# Reading a Helical Interface, One Mutation at a Time

The most striking feature of this binding site is a single phenylalanine that four different binder side chains touch at once. It belongs to a probable dihydroxyacetone kinase regulator from Eubacteriales, and the sequence used here may be only one domain of that protein. The binder is a 65-residue minibinder. Every structure and every outcome below was computed, and none was tested at the bench.

Target sequence: MSMLTMKTIMQTFSEMIEEMPFDKITVLALVKRCEINHNTFYYHFQDLYELLDKWIQYEIDKLVKTLEDPTDLKAEMKAIFQACKEYPKIINHILSSLSKEQLEYHFFIKTEDSISKYIKKQLEDAGKYLSDEQIQSTAEFCRFALAGYFLKFNYMQPKPDVDEYVNHFEWIFDDLVHWTLESRE

Starting binder: MSEELIKEMKEIFNEAYEVLMEINKELRENSGVKNRDDYRALYEAFSSLADFGALIYRLEKAVKQ

Here is the predicted structure of the unmutated complex.
Amino acid sequence: MSMLTMKTIMQTFSEMIEEMPFDKITVLALVKRCEINHNTFYYHFQDLYELLDKWIQYEIDKLVKTLEDPTDLKAEMKAIFQACKEYPKIINHILSSLSKEQLEYHFFIKTEDSISKYIKKQLEDAGKYLSDEQIQSTAEFCRFALAGYFLKFNYMQPKPDVDEYVNHFEWIFDDLVHWTLESRE
Amino acid sequence: MSEELIKEMKEIFNEAYEVLMEINKELRENSGVKNRDDYRALYEAFSSLADFGALIYRLEKAVKQ
């Protein structure tokens, strides 16, 4: 696989998703604009949804590389929200085109590992222990809540200040595990 | 006094949390998610509960200062 070919496909897709909603993009239009053949696209991707999935990860990885601490979930969320605020056409073109199942995939299924790792790190830093079941339950709550906050942010007009918005729910990053479980006693 | 009220608010939060998790389980077991309205309502309920948690968190910090 050529890194140049993959980079060209990702860049062309970025241009097209800014110009039009995702559900209006076709493989034929993409490969024509990339100046590659149809078979080259299908060598790398099963369909445009796989391209979208890989493209989202590619863009997130670029944001994470600019962070001083790549494991800092709060900083990562601020960077993502800021990118969404700076590129509202792209985000609107994606969100308006995704089915419910695709929204669940991108916000709930893909984030499972990173949220669980974050919670484990918070526990270790505090010298505390939760069972695997308790970690999964807490991570599930975080994933649903963060997805809700992300969707609300992207539909707001005008969009709020990112630091103020993320700071509104910072307790999820800092205290949820300790506070929620302490309260059950 | 204020600490007791914070504790009561946290207990209410935890009870609501358990109810929402039960609703989530029932929705997933009965039919799975079929449209955006079902998932949107679920996301909105969880984010609303998280807003309540954020309120409790800020009140707790204010009481301890």

That phenylalanine is the target's Phe141, met in the starting design by the binder's Phe13, Tyr17, Phe46 and Leu49. Nearby, the target's Phe144, Ala147 and Leu151 extend the nonpolar surface. The rest of the site is more mixed: Lys100 and Glu104 lie toward one side, while Trp171, Asp175 and Trp179 offer aromatic rings and a negative charge. Two binder helices cover all this. Each candidate below was compared with the reference, meaning the best design up to that point.

## 1. Y43M

The first candidate replaced Tyr43, in the binder's second helix, with methionine. The mutation was predicted to improve binding by a large margin, so it became the new reference. Tyr43 had packed against the target's Phe144, Ala147 and Leu151, and Met43 touched the same three residues. The contact list therefore explains little by itself. A likely reason is polarity: methionine fills this nonpolar patch without bringing a hydroxyl group into it. Elsewhere, the binder's Tyr39 gained contact with the target's Leu103.

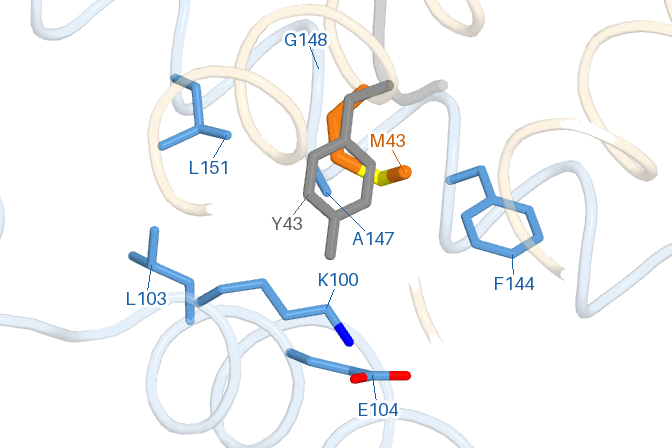
Y43M, with the old side chain in gray, the new one in orange, and the target's Lys100, Leu103, Glu104, Phe144, Ala147, Gly148 and Leu151 in blue. Only one of the repeated predictions is pictured each time, with dashes for its possible hydrogen bonds; the text goes by what most predictions agree on, which may be fewer bonds.

## 2. S47A

Next, Ser47 on the binder's second helix became alanine. Predicted binding was essentially unchanged, and the reference stayed as it was. Ser47 had sat against the target's Gly148 and Tyr149, with its backbone hydrogen-bonded to Tyr149. Ala47 kept all of that and added contact with Ala145. Since both side chains are small and the hydrogen bond came from the backbone, the serine hydroxyl probably contributed little here. The binder's Arg58 also formed a salt bridge with the target's Asp175, with no net benefit visible.

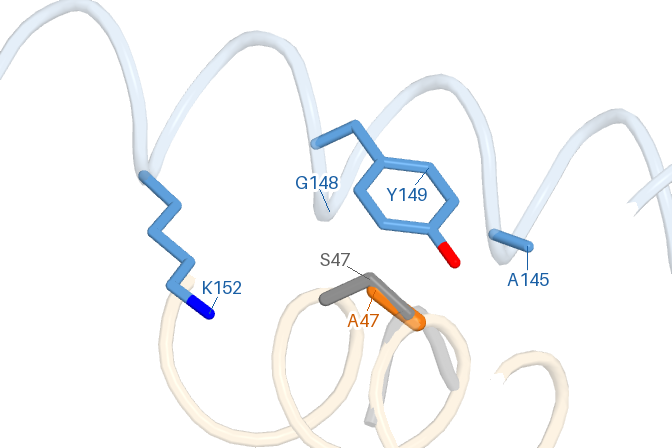
S47A beside the target's Ala145, Gly148, Tyr149 and Lys152.

## 3. R36F, F46L and D51T

This candidate carried three mutations in the second helix: R36F, F46L and D51T. Together they were predicted to impair binding severely, and the reference was kept. Arg36 had hydrogen-bonded to the backbone of the target's Ser96 and Leu98; Phe36 instead packed on Leu103, Leu151 and Tyr155. Leu46 still touched Phe141 and Phe144, as Phe46 had. Asp51 had hydrogen-bonded to Tyr149 and His168, but Thr51 reached only Tyr149. The loss of polar partners at 36 and 51 may have mattered, though the three changes cannot be separated.

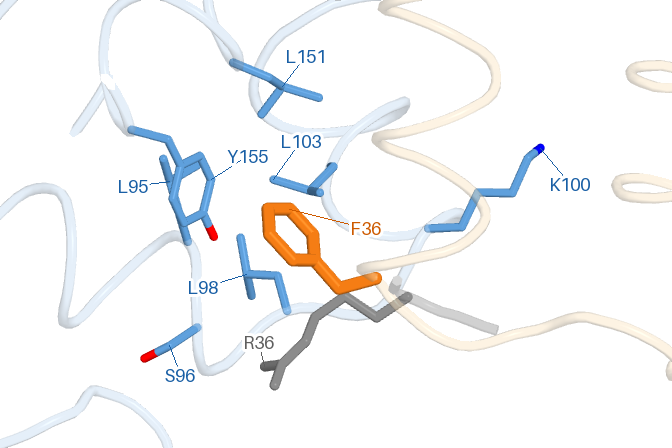
R36F near the target's Leu95, Ser96, Leu98, Lys100, Leu103, Leu151 and Tyr155.

## 4. R40H, A50M and A54M

Three more second-helix positions changed together: R40H, A50M and A54M. The combination was predicted to be highly damaging, so the reference did not move. In the reference, Arg40 packed on the target's Leu151 and Tyr155, Ala50 on Phe141 and Tyr149, and Ala54 on Trp171. The modelled complex for this candidate was too uncertain to read any new contacts. Methionine is much bulkier than alanine, so crowding at 50 and 54 is one possible cause, but R40H could equally have contributed.

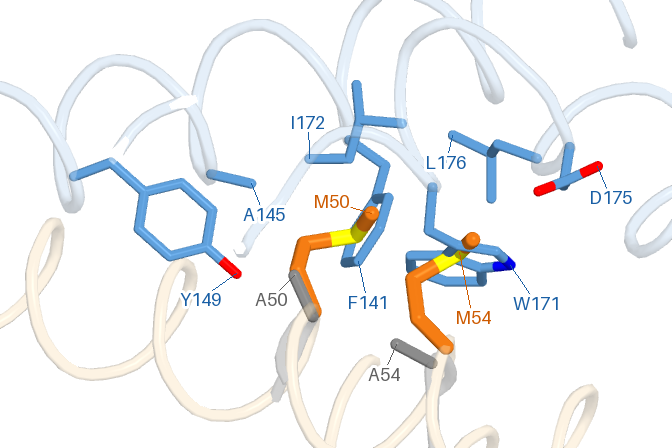
A50M and A54M laid onto the earlier design's pose, near the target's Phe141, Ala145, Tyr149, Trp171, Ile172, Asp175 and Leu176.

## 5. Y39S

Here Tyr39, near the start of the second helix, was changed to serine. The mutation was predicted to destabilize the complex, and the reference was retained. Tyr39 had packed against the target's Lys100, Leu103 and Glu104; Ser39 made only slight contact with Lys100 and Glu104. The simplest inference is size, because serine is too small to replace the tyrosine's contact surface. The binder's Arg28 gained a salt bridge with the target's Glu140, but it also came close to the like-charged Arg143.

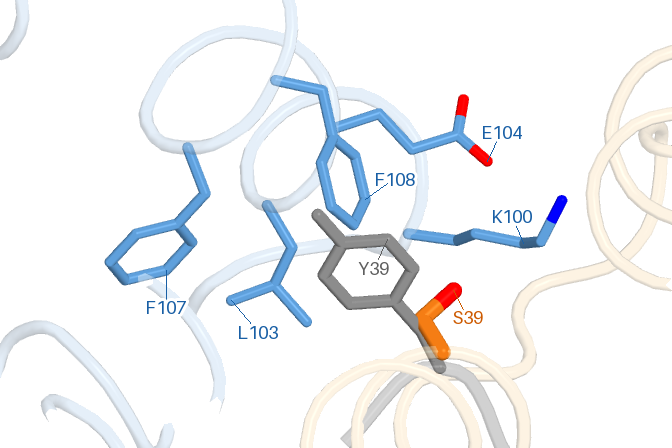
Y39S beside the target's Lys100, Leu103, Glu104, Phe107 and Phe108.

## 6. Y57F

Tyr57, further along the second helix, became phenylalanine, a change that removes one hydroxyl and keeps the ring. Predicted binding was reduced, and the reference stood. Tyr57 had packed on the target's Trp171, Asp175 and Trp179 and hydrogen-bonded to Asp175. Phe57 kept only its packing on Asp175. The hydroxyl probably earned its place by giving the charged aspartate a polar partner, which phenylalanine cannot do.

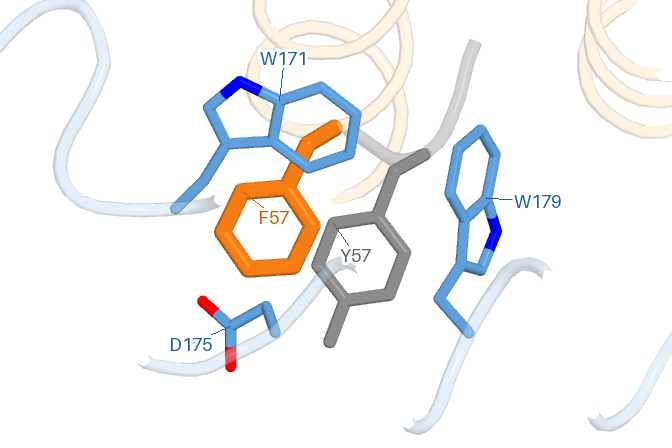
Y57F near the target's Trp171, Asp175 and Trp179.

## 7. E44M, F46Y and L49Y

The next candidate combined E44M, F46Y and L49Y, all in the second helix. It was predicted to bind far more weakly, so the reference carried on. On paper, contacts grew: Met44 touched the target's Leu151 and Tyr155 as well as the Lys152 that Glu44 had met, and Tyr46 added Ala145 to Phe141 and Phe144. Tyr49 kept Leu49's contact with Phe141. However, the binder's Phe13 lost Phe141, and its Met21 lost Phe144. Placing two extra hydroxyls by nonpolar phenylalanines may have been costly, but no single mutation can be blamed.

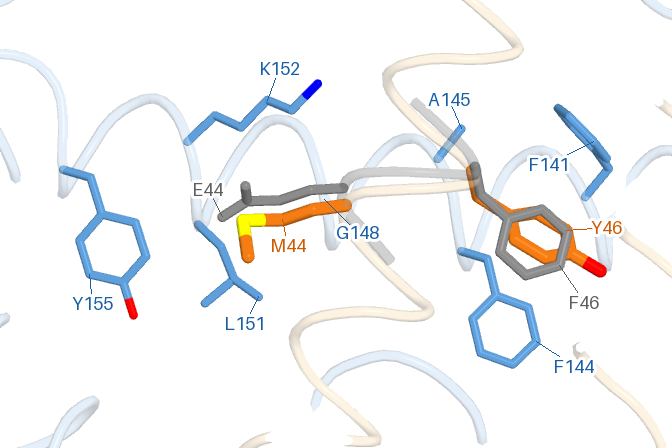
E44M and F46Y near the target's Phe141, Phe144, Ala145, Gly148, Leu151, Lys152 and Tyr155.

## 8. L27E, F46V and E60Y

This candidate joined L27E in the first helix to F46V and E60Y in the second. The set was predicted to impair binding, and the reference was unchanged. Leu27 had packed on the target's Lys100, while Glu27 held no steady contact. Val46 still touched Phe141 and Phe144 and added Ala145. Replacing Glu60 removed a negative charge close to the target's Glu182, and Tyr60 packed there instead. Valine's smaller, non-aromatic side chain may have served the two phenylalanines less well, though the effects remain entangled.

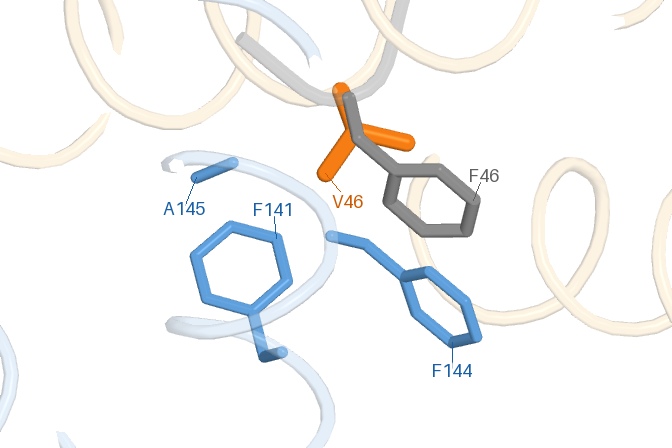
F46V beside the target's Phe141, Phe144 and Ala145.

## 9. G32P

Gly32, in the loop between the binder's helices, was replaced by proline. This was predicted to be damaging, and the reference remained in place. Neither residue held steady contact with the target, so the interface offers no direct explanation. Other shifts were modest: the binder's Ala50 gained the target's Ile172, and its Tyr57 lost Trp179. Proline is far more rigid than glycine, so the loop may have been less able to keep its shape.

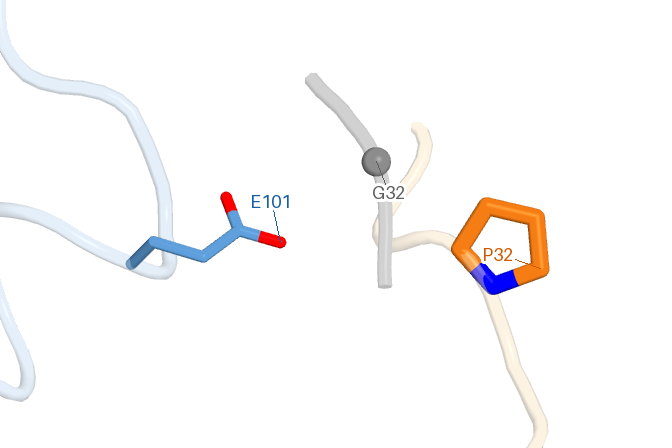
G32P in the binder's loop, with the target's Glu101 nearby.

## 10. A54S

Ala54, on the second helix, was changed to serine. The mutation was predicted to be advantageous, and this candidate became the new reference. Ala54 had packed on the target's Trp171. Ser54 instead met Ile172 and Asp175 and hydrogen-bonded to Asp175. A small polar side chain probably suits this spot because it can pair with the aspartate without adding much bulk. The binder's Arg58 also formed a salt bridge with Asp175, although that same bridge had accompanied S47A without any gain.

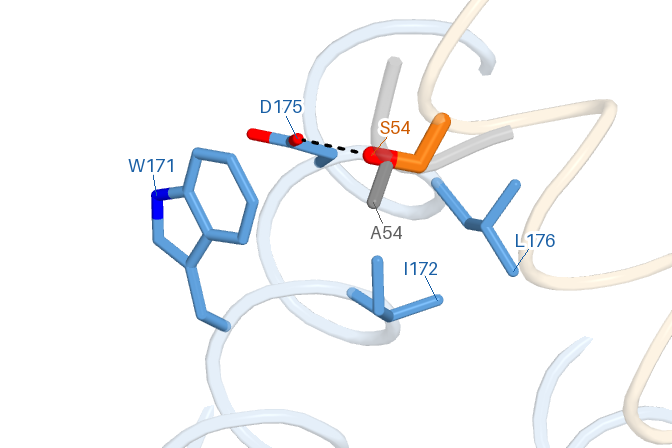
A54S near the target's Trp171, Ile172, Asp175 and Leu176.

## 11. N35F, R36G and L49M

The next candidate changed the end of the loop and the second helix with N35F, R36G and L49M. It was predicted to destabilize the complex strongly, and the reference was kept. Asn35 had made only a light contact with the target's Lys100, and Phe35 made none that lasted. Arg36 had hydrogen-bonded to the backbone of Ser96, whereas Gly36 has no side chain to do so. Met49 stayed on Phe141, as Leu49 had. The whole binder shifted, and its Phe13 lost Phe141. Losing the arginine's polar contact is a plausible contributor, not an isolated cause.

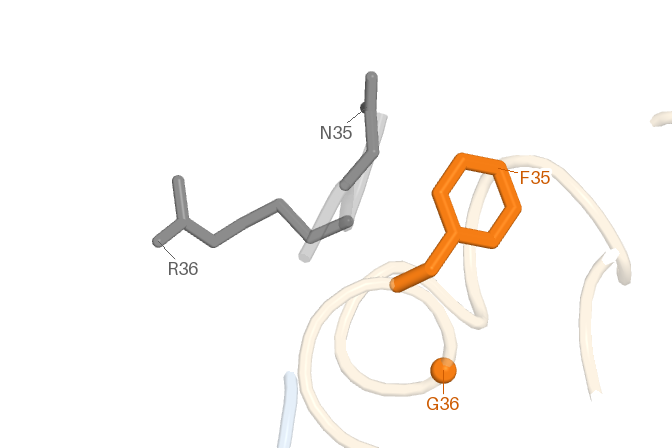
N35F and R36G, with the old binder laid onto the new pose and no target residue close enough to be drawn.

## 12. M43Y

Met43 was turned back into tyrosine, this time in a reference that also carried Ser54. Predicted binding was greatly reduced, and the reference kept its methionine. Met43 had packed on the target's Phe144, Ala147 and Leu151, but the model of the tyrosine version was too unsure to show what replaced those contacts. The outcome mirrors the first candidate and fits the same inference, that a polar hydroxyl is poorly suited to this nonpolar patch.

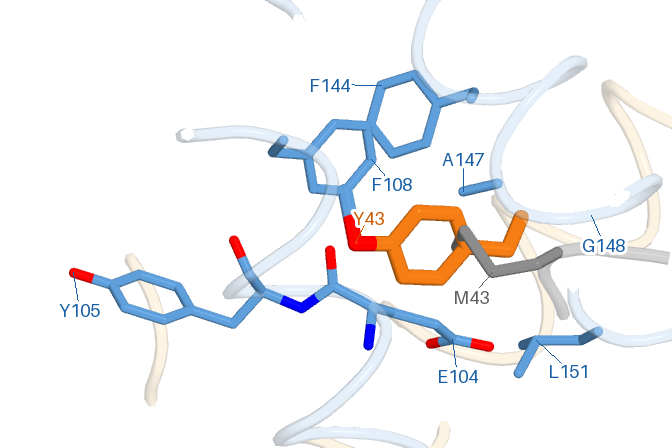
M43Y near the target's Glu104, Tyr105, Phe108, Phe144, Ala147, Gly148 and Leu151.

## 13. E44Y, D51E and G53A

Three second-helix mutations arrived together: E44Y, D51E and G53A. As a group they were predicted to improve binding, and the candidate became the new reference. Glu44 had packed on the target's Lys152; Tyr44 also covered Gly148 and Leu151. Asp51 had hydrogen-bonded to Tyr149, and Glu51 bonded to both Tyr149 and His168 while packing on Ile172. Ala53 packed on Trp179, which Gly53 had hardly met. Larger side chains probably helped fill the interface, but the share owed to each is unknown.

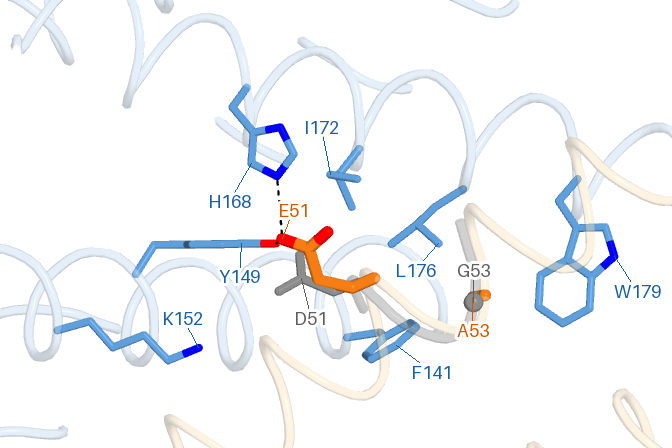
D51E and G53A near the target's Phe141, Tyr149, Lys152, His168, Ile172, Leu176 and Trp179.

## 14. N14A

Asn14, in the first helix, became alanine. This single change was predicted to be severely damaging, and the reference was left alone. Neither side chain held steady contact with the target. The one listed difference was elsewhere, where the binder's Glu60 lost a hydrogen bond to the target's Trp179. That seems a small change for so large an effect, so the contacts leave the result mostly unexplained.

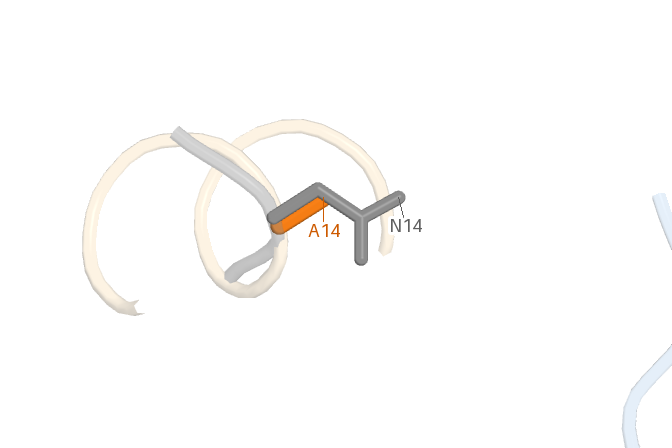
N14A in the binder's first helix, with no target residue close enough to be drawn.

## 15. R36Q, Y44M and A53P

The last candidate combined R36Q, Y44M and A53P in the second helix. Binding was predicted to be weaker, and the reference held. Gln36 hydrogen-bonded to the backbone of the target's Leu95 and Leu98, but lost Arg36's packing on Leu98 and Leu103. Met44 kept Lys152 and gave up the Gly148 and Leu151 that Tyr44 had touched. Pro53 packed on Leu176 as well as Trp179. Proline generally fits poorly within a helix, which may have outweighed that extra contact, but again the mutations were not separated.

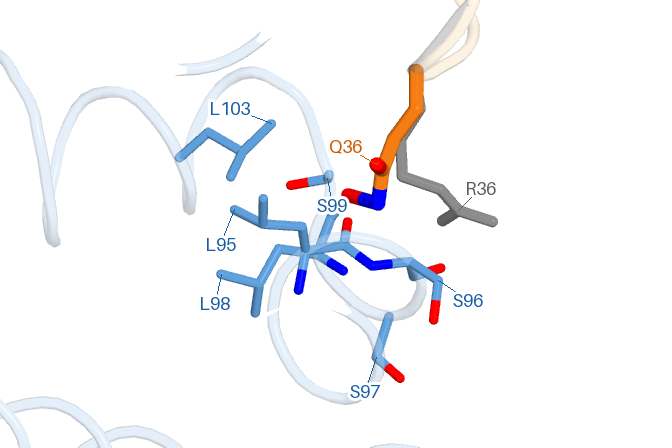
R36Q near the target's Leu95, Ser96, Ser97, Leu98, Ser99 and Leu103.

## The best design

The best design overall was the candidate that brought in E44Y, D51E and G53A, on top of Y43M and A54S. It was predicted to bind far better than the starting design, with a confidently modelled interface.

Final binder: MSEELIKEMKEIFNEAYEVLMEINKELRENSGVKNRDDYRALMYAFSSLAEFASLIYRLEKAVKQ

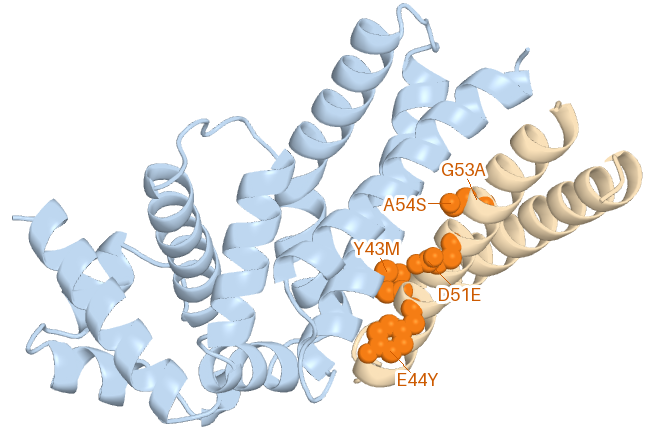
The whole final complex, with the target in pale blue, the binder in pale orange, and the side chains that differ from the start as orange spheres.

## What this target wants from a binder

The clearest lesson is at binder position 43, facing the target's Phe144, Ala147 and Leu151. The predictions favor methionine over tyrosine, and the swap was tested alone in both directions. Around the target's Asp175, they favor small, polar Ser54 over alanine, and Tyr57 with its hydroxyl over phenylalanine. Near Lys100, Leu103 and Glu104, they favor a broad Tyr39 over serine. Position 47 needs only something small, since serine and alanine scored alike.

Other preferences are less certain because mutations came in groups. Every set that replaced Arg36 was predicted to do worse, which is consistent with a need for its polar contacts with the target's 96–98 stretch. Phe46 and Leu49, both touching Phe141, were likewise never replaced in a successful set. Tyr44, Glu51 and Ala53 were favored together, not individually.

As for what to avoid, the predictions disfavor proline at loop position 32 and alanine at position 14, though neither site touches the target directly. Bulky methionines at 50 and 54, and proline at 53, appeared only in losing sets, so they merit caution more than a firm rule. More contacts did not always mean better predicted binding, either: what mattered as much was whether the side chain's size and polarity matched its neighbors.